Nanobody variants against a putative acetyltransferase from Psychrobacter

Target, a putative Psychrobacter acetyltransferase (possibly one domain of it): MIEAAKEADAHQIAKVIQASIKSCVTDHQNDPVAINQWLANKTESNIKHWIKHNSAWVFKQDSEVQGVILVSAEGEILLNYVTPDSQGQGIGRALLDRVKQQYQSRGITTLVSESTLTAKRFYLANDFQCVEEVYEPVEQDHKHSERLIAYKMKAIL

Starting nanobody, numbered sequentially along the chain: EVQLVESGGGLVQPGGSLRLSCVGSGRKRSYLYEGWYRQAPGQEPEFLARISSSGTPVYADSVKGRFTISRDLAKSTVYLQMDYLKPEDTAVYYCNAIWGAYMRDAWGQGTQVTVSS

Modelled complex:
Amino acid sequence: MIEAAKEADAHQIAKVIQASIKSCVTDHQNDPVAINQWLANKTESNIKHWIKHNSAWVFKQDSEVQGVILVSAEGEILLNYVTPDSQGQGIGRALLDRVKQQYQSRGITTLVSESTLTAKRFYLANDFQCVEEVYEPVEQDHKHSERLIAYKMKAIL
Amino acid sequence: EVQLVESGGGLVQPGGSLRLSCVGSGRKRSYLYEGWYRQAPGQEPEFLARISSSGTPVYADSVKGRFTISRDLAKSTVYLQMDYLKPEDTAVYYCNAIWGAYMRDAWGQGTQVTVSS
């Protein structure tokens, strides 16, 4: 069942995010420094704040949160996670479809997301297009080299 | 690493104005949001305003009409114009940026704003 996220859901949402991030090997290569940096601000307190100041939905099964999507008022997807044990069951698509429906009714014409490497296939499968690749500098050999870290994804509603 | 530095705080009389600045350095192109919060002693941080990557501002009801967020992308600077200040606006003001696919954030050290006669 999909419902609007409440601040009371923040503890379970944090657990879903933590488990999902740990499974994103393509993005962090199981490097504990990278994992910890990604997780550092995914605290219950921050999640409560983000729920209060954005729009968020959760997928619940047997009163347990299995997935979360957090979207800004302008249609930027900020968080989009499904617990690993429940991936591949259409939960992410169901959450995204609820967002599309809600934002169309608000008159928003575009959803955008800066997608992790892991999530790109999900967005492509759900009518998003990659409109830009995002790189970060690599501090190696003092060269101006770059590493791909994300994709800017866009869907017209 | 993104680093944020606030400036522009100080003492001002009720009804006065201040303009806060937040200068950012580091990885700048990927910011999702830049914003302002304040915290009075013993209280939770209060959201005031944010500006999205598209330039769209959002304000807390408590400051709407009095505070204006803006940015200068060339200077990597976000501003908070505060007008019609009240003693209740006395707090430490923090800027915040959220960036990237991993939704990382950074906070400034804070700047004190005091509104009193």
């Amino acid at each position: 069942m999909i419902e609007a996220a409440k601040e009371a859901d923040a503890h379970q949402i944090a657990k879903v995010i933590q488990a999902s991030i740990k499974s994103c090997v393509t993005d962090h290569q199981n490097d504990p420094v990278a994992i910890n940096q990604w997780l550092a601000n995914k605290t219950e307190s921050n999640i409560k704040h983000w729920i209060k100041h954005n729009s968020a939905w959760v997928f619940k099964q047997d009163s347990e949160v299995q997935g979360v999507i957090l979207v800004s008022a302008e249609g930027e997807i900020l968080l989009n996670y499904v617990t690993p044990d429940s991936q591949g069951q259409g939960i992410g698509r169901a959450l995204l479809d609820r967002v599309k429906q809600q934002y169309q009714s608000r008159g928003i014409t575009t959803l955008v997301s800066e997608s992790t490497l892991t999530a790109k296939r999900f967005y492509l499968a759900n009518d998003f297009q990659c409109v830009e690749e995002v790189y970060e500098p690599v501090e190696q050999d003092h060269k101006h080299s770059e590493r791909l870290i994300a994709y800017k994804m866009k869907a017209i509603l | 690493e993104v680093q944020l530095v606030e400036s522009g705080g100080g003492l001002v009389q009720p009804g006065g104005s201040l303009r806060l600045s937040c200068v950012g350095s580091g990885r700048k192109r990927s910011y999702l949001y830049e914003g302002w919060y304040r915290q009075a002693p013993g209280q939770e941080p209060e959201f005031l305003a944010r500006i999205s990557s598209s330039g769209t501002p959002v304000y807390a009801d408590s400051v709407k009409g009095r505070f204006t967020i803006s940015r200068d992308l060339a200077k990597s600077t976000v501003y908070l114009q505060m007008d019609y200040l009240k003693p209740e606006d006395t707090a430490v003001y923090y800027c915040n940026a959220i960036w990237g696919a991993y939704m990382r954030d950074a906070w400034g050290q804070g700047t004190q704003v005091t509104v009193s006669s």

Every structure and every verdict on binding here came from computation, not from experiment.

1. The swap Y33→S raised predicted binding over the starting design. In CDR1, Y33 had rested against target L78, whereas serine found no steady partner. The binder shifted, losing its R27 salt bridge to target E136, while binder R29 and the S30 backbone engaged target E114 and the K28 backbone reached target K152. Removing the bulky ring probably let the loop settle more favorably. This mutant became the best design so far.

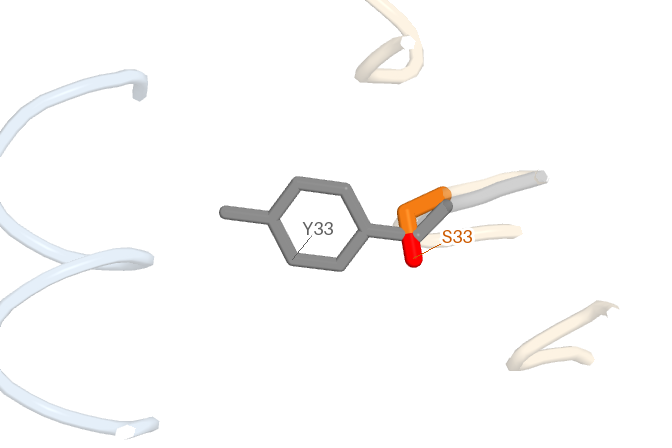
Y33→S with the old binder laid onto the new pose; old side chains are gray, new ones orange and target residues blue, though none is near enough to be drawn here. Here and below, any dashes link polar atoms that lie close in one sampled model; some don't hold up in repeat predictions, and the text doesn't count them.

2. With R29→G + S30→A + Y31→T, the predicted hold on the target was about unchanged. Glycine gave up the R29 salt bridge to target E114, but binder R27 formed one instead, which may have compensated. Alanine kept the contacts of S30, and threonine, like tyrosine, only grazed target L78. These CDR1 swaps were not kept.

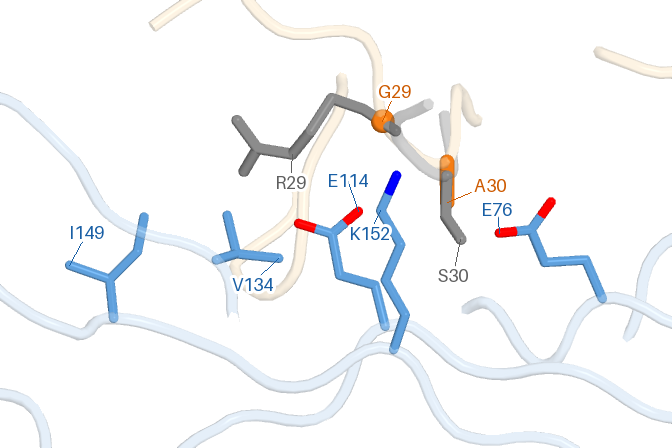
S30→A and R29→G with target E76, E114 and V134.

3. Here V58→N kept predicted binding steady. In CDR2, valine had only brushed target H49 and H53, and asparagine leaned on H49. The position appeared to tolerate a small polar side chain without profiting from it, and valine stayed.

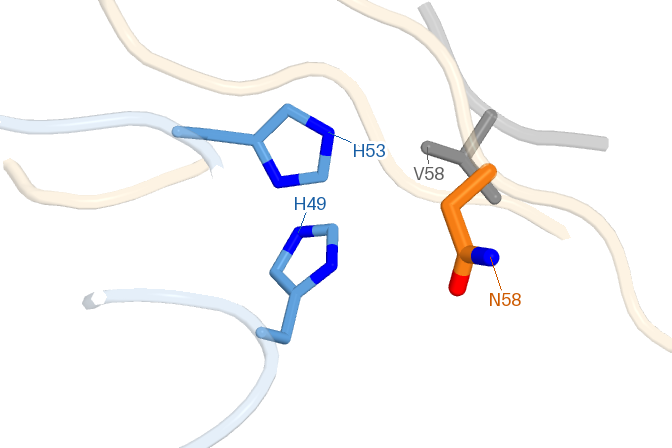
V58→N with target H49 and H53.

4. The mutant R29→T + A101→H + Y102→K showed a predicted loss of affinity and was dropped. In CDR3, Y102 had hydrogen-bonded to target D27 and lain against W38 and T116. Lysine retained W38 but lost D27 and T116, despite a charge suited to aspartate. Histidine added contacts with target I149 and A150, threonine lost the salt bridge to target E114, and the pose moved. Any of these swaps could have contributed.

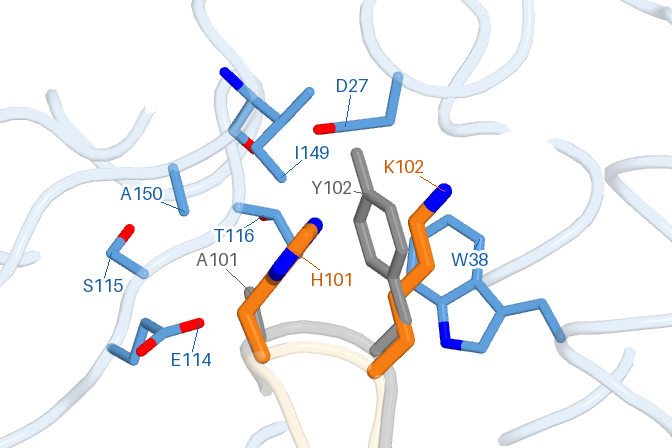
A101→H and Y102→K with target D27, W38, T116 and I149.

5. With Y102→G in place, predicted binding was far weaker than for the best design so far. The backbone still hydrogen-bonded to target W38 and K42, but the side-chain bond to D27 and the packing against W38 and T116 vanished. The binder also shifted, breaking its R29 salt bridge. This lone swap suggested that tyrosine was an anchor, with a ring to cover nonpolar surface and a hydroxyl to meet the carboxylate. It was retained.

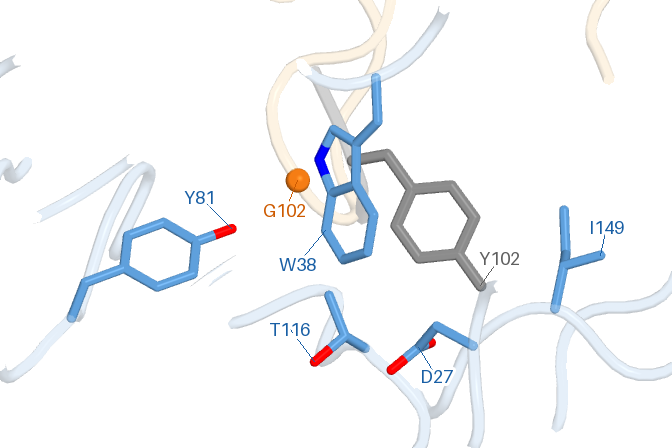
Y102→G with target D27, W38 and T116.

6. For R29→S + L32→H, predicted binding went up. In CDR1, serine replaced the salt bridge to target E114 with a hydrogen bond. Leucine had touched target W50 and L78; histidine kept L78 and added a hydrogen bond to target E76. Binder S30 also bonded to E114 through its side chain, and M103 gained target W50. Compact hydrogen-bond donors seemed to suit this acidic patch, though neither swap was tested alone. Both joined S33 in the best design so far.

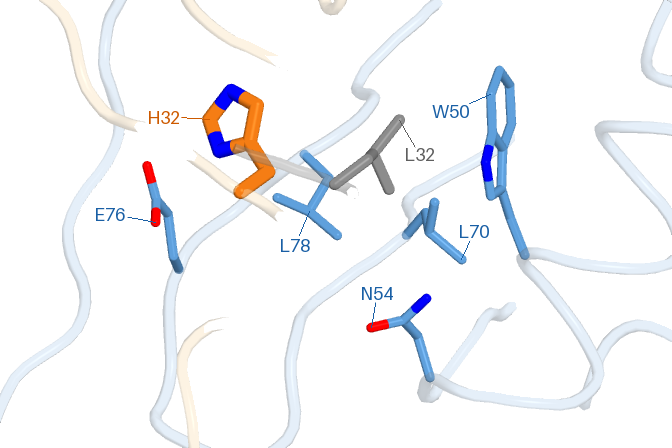
L32→H with target W50, E76 and L78.

7. With V58→F + G100→E + D105→M, the predicted hold loosened greatly, and no reliable binding arrangement emerged. Previously, V58 had touched target H53, G100 had sat beside target E114, and D105 had hydrogen-bonded to target N41. Glutamate may have been repelled by E114, and methionine was ill suited to replace the polar bond, but the cause could not be isolated. None was kept.

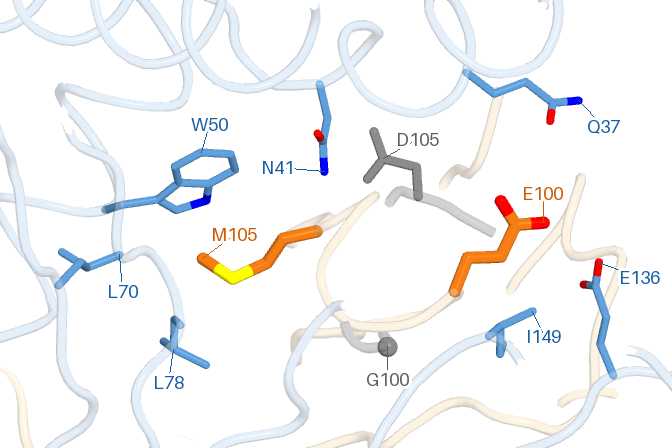
G100→E and D105→M with target Q37, N41 and W50.

8. Here R50→H + G100→A + M103→F lowered predicted binding, and the mutant was set aside. Histidine lost the faint touch of R50 on target H49, while alanine pressed against target E114. Phenylalanine kept the methionine's packing on target W50, L78 and L79. Nearby, however, binder A101 left target T116 and R104 left target Q37, so the added bulk may have displaced CDR3.

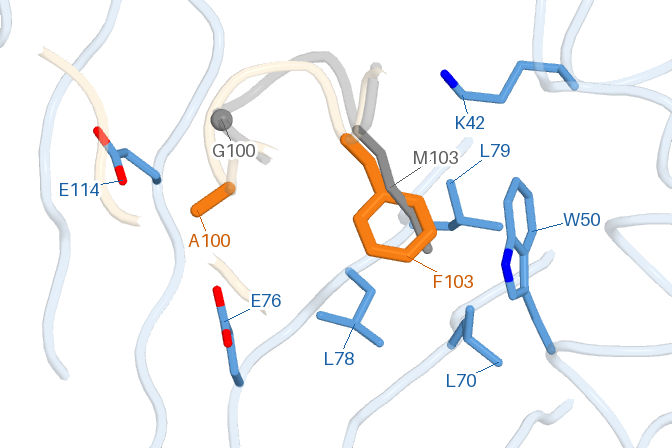
M103→F and G100→A with target W50, L78, L79 and E114.

9. The mutant Y102→T + M103→Q + R104→L suffered a large predicted loss of affinity and could not be placed on the target with confidence. The swaps removed the tyrosine anchor, put a polar amide where methionine had met target W50, L78 and L79, and took away the arginine that had bonded to target Q37. Together they probably spoiled the fit of CDR3, and all were discarded.

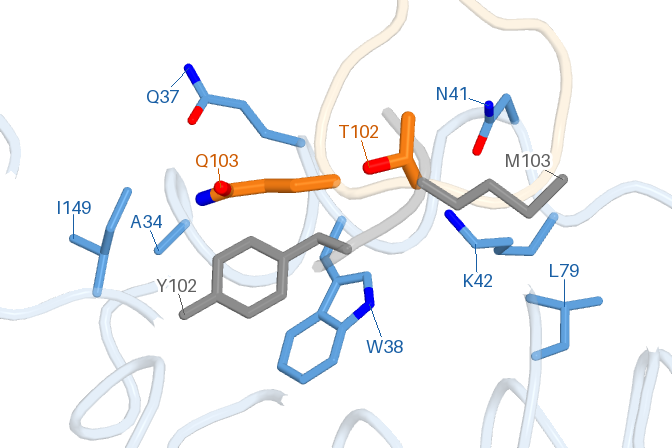
M103→Q and Y102→T, laid onto the earlier design's pose, with target Q37, W38, K42 and L79.

10. With S30→L + S53→P + D105→A in place, predicted binding was far weaker, and the pose was uncertain. Each old side chain had made polar contacts: S30 with target E76 and E114, S53 in CDR2 with target E74, and D105 with target N41. None of the replacements could hydrogen-bond through its side chain, a plausible reason for the loss. The best design so far stood.

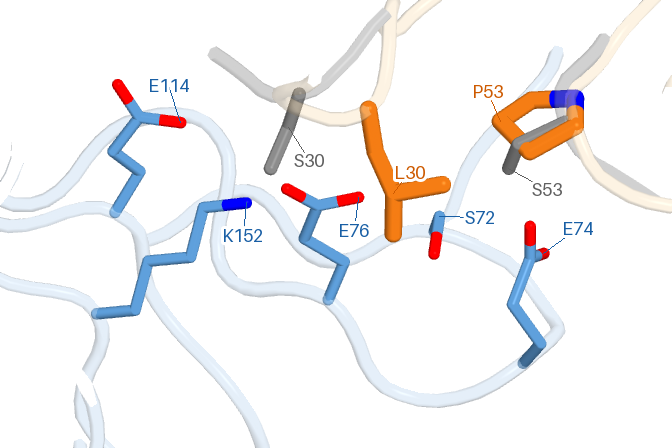
S30→L and S53→P, laid onto the earlier design's pose, with target E74, E76 and E114.

11. For R50→Q + S54→L + Y102→A, predicted binding went down. Glutamine gained a hydrogen bond to target H49, and leucine traded a backbone bond to target E74 for packing against it. Alanine still touched target W38 but reached neither D27 nor T116. As with glycine, the missing tyrosine was the likeliest cost, and the mutant was not carried forward.

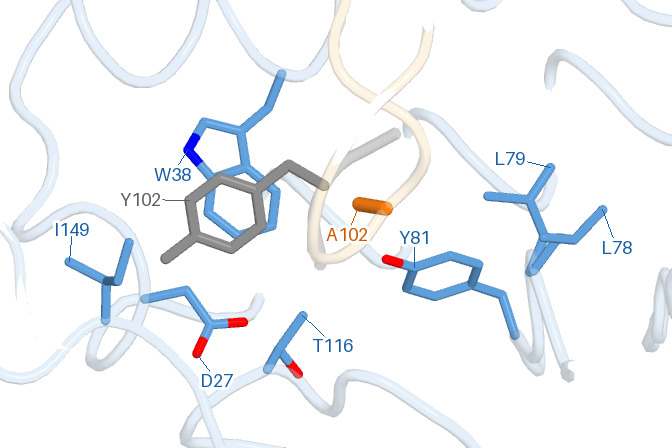
Y102→A with target D27, W38 and T116.

12. With V58→P + A101→R + D105→N, the predicted hold loosened sharply, leaving no trustworthy pose. A101 had fitted against target E114 and T116, where arginine may have been too large despite its favorable charge. Proline could have distorted the backbone near target H53, and asparagine removed the charge beside target N41. These explanations remained conjectures, and the swaps were rejected.

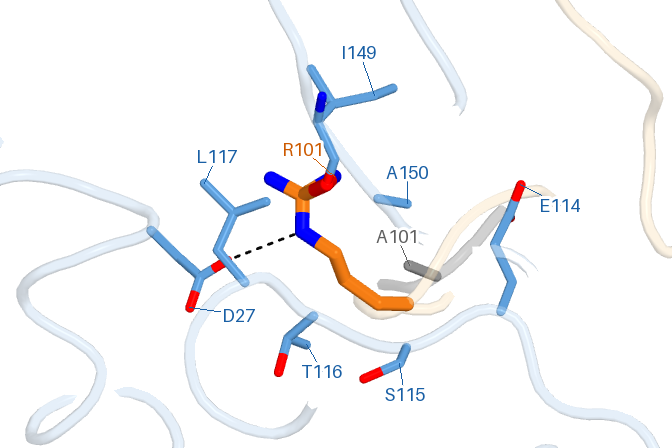
A101→R with target E114, T116 and I149.

13. Here M103→L alone lowered predicted binding. Leucine reproduced the methionine's backbone bonds to target N41 and K42 and its packing on W50, L78 and L79, so local contacts did not explain the decline. Elsewhere, binder S30 lost a hydrogen bond to target E114 and R104 lost one to Q37, although framework Y37 and F47 gained contacts with target H49 and H53. Methionine stayed in the best design so far.

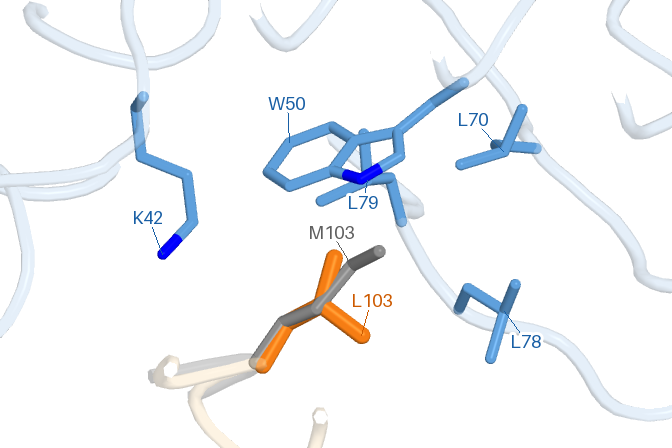
M103→L with target W50, L78 and L79.

14. The mutant V58→K + Y102→F + D105→P brought a large predicted loss of affinity, with no dependable model of the complex. Phenylalanine lacked the hydroxyl for target D27, proline could not replace the side-chain bond to target N41, and lysine put a long, charged chain where valine had met target H53. Their separate effects were unknown, and none was adopted.

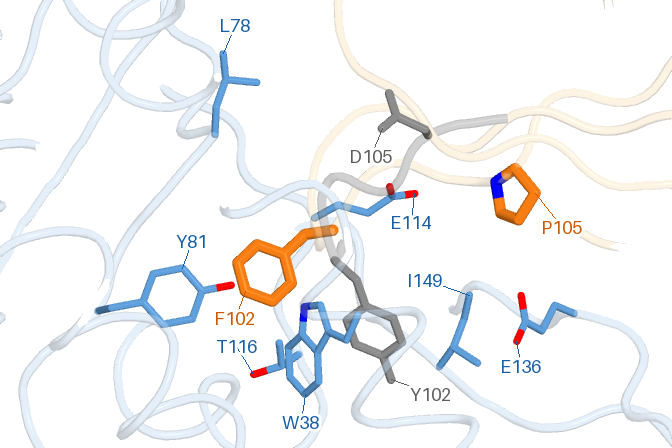
Y102→F and D105→P with target W38, Y81 and T116.

15. With S30→G + A101→L + Y102→F in place, predicted binding was far weaker than for the best design so far. Glycine lost the serine's bonds to target E76 and E114, and leucine kept target T116 but not E114. Phenylalanine nestled among target I21, W38 and Y81, without bonding to D27. New salt bridges from binder R27 and R104, to target E114 and E136 respectively, apparently could not offset the losses. The mutant was dropped.

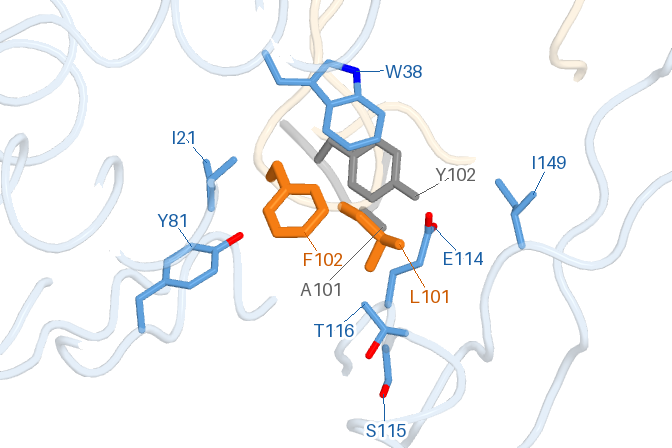
Y102→F and A101→L with target I21, W38, Y81 and T116.

16. For K28→L + S29→A + G100→D, predicted binding fell steeply. Both CDR1 positions disengaged, losing the K28 backbone bond to target K152 and the S29 bond to target E114. Aspartate set a negative charge near E114 and gained no firm contact, while binder A101 slipped off target T116. Lost hydrogen bonds and charge repulsion may both have mattered, and the swaps were not kept.

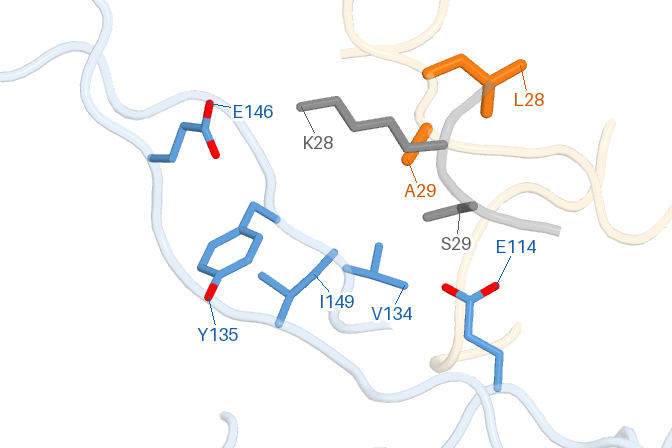
S29→A and K28→L with target E114, V134 and Y135.

17. With S54→G + I98→L + M103→L, the predicted hold tightened, and all were kept. In CDR3, L98 lay against target W50 as isoleucine had, and L103 preserved the methionine's contacts. Glycine gave up a backbone bond to target E74, while neighboring binder S53 gained a hydrogen bond to target E76; R104 lost its bond to target Q37. Because M103→L alone had been unfavorable, the gain presumably depended on its companions, perhaps through a more flexible CDR2 or a closer fit around W50.

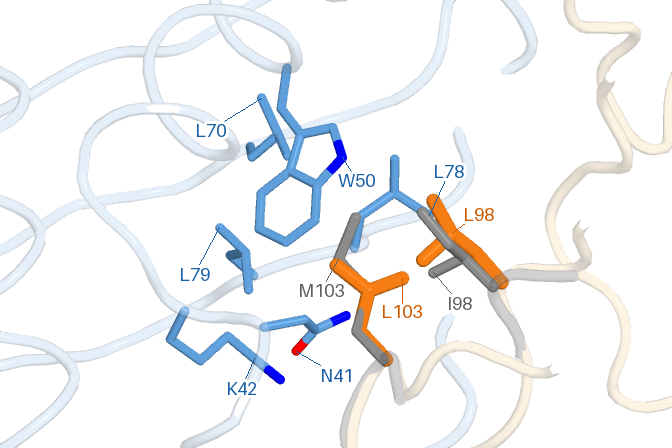
M103→L and I98→L with target W50, L78 and L79.

The best design overall carried R29→S + L32→H + Y33→S + S54→G + I98→L + M103→L. Its interface was modelled with confidence, and its predicted binding was far stronger than at the start.

Final sequence: EVQLVESGGGLVQPGGSLRLSCVGSGRKSSYHSEGWYRQAPGQEPEFLARISSGGTPVYADSVKGRFTISRDLAKSTVYLQMDYLKPEDTAVYYCNALWGAYLRDAWGQGTQVTVSS

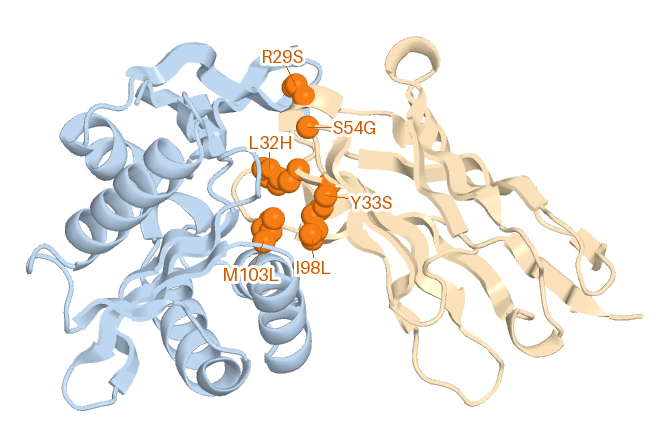
The whole final complex, with the target pale blue, the binder pale orange and side chains that differ from the start as orange spheres.

The predictions favored a CDR3 anchored by tyrosine at binder position 102, bonded to target D27 and resting on W38 and T116. Beside it, nonpolar side chains at 98 and 103 covered target W50, with 103 also meeting L78 and L79 and bonding through its backbone to N41 and K42. Whether leucine or methionine served better at 103 depended on the other swaps. Small residues at 100 and 101 and aspartate at 105, facing target N41, were also preferred, although they were only ever changed in combinations.

Along the acidic patch of target E74, E76 and E114, the models favored compact hydrogen-bond donors: S30 and H32 in CDR1, and S52, S53 and T56 in CDR2. Binder R27 supplied a salt bridge to E114, S29 ended up bonded to target K152, and serine outperformed tyrosine at 33. Framework F47 and CDR2 V58 rested on target H49 and H53, respectively.

The predictions argued most clearly against removing Y102. More tentatively, they disfavored acidic residues at 100, bulk at 101, replacing D105, and stripping several hydrogen-bonding side chains at once.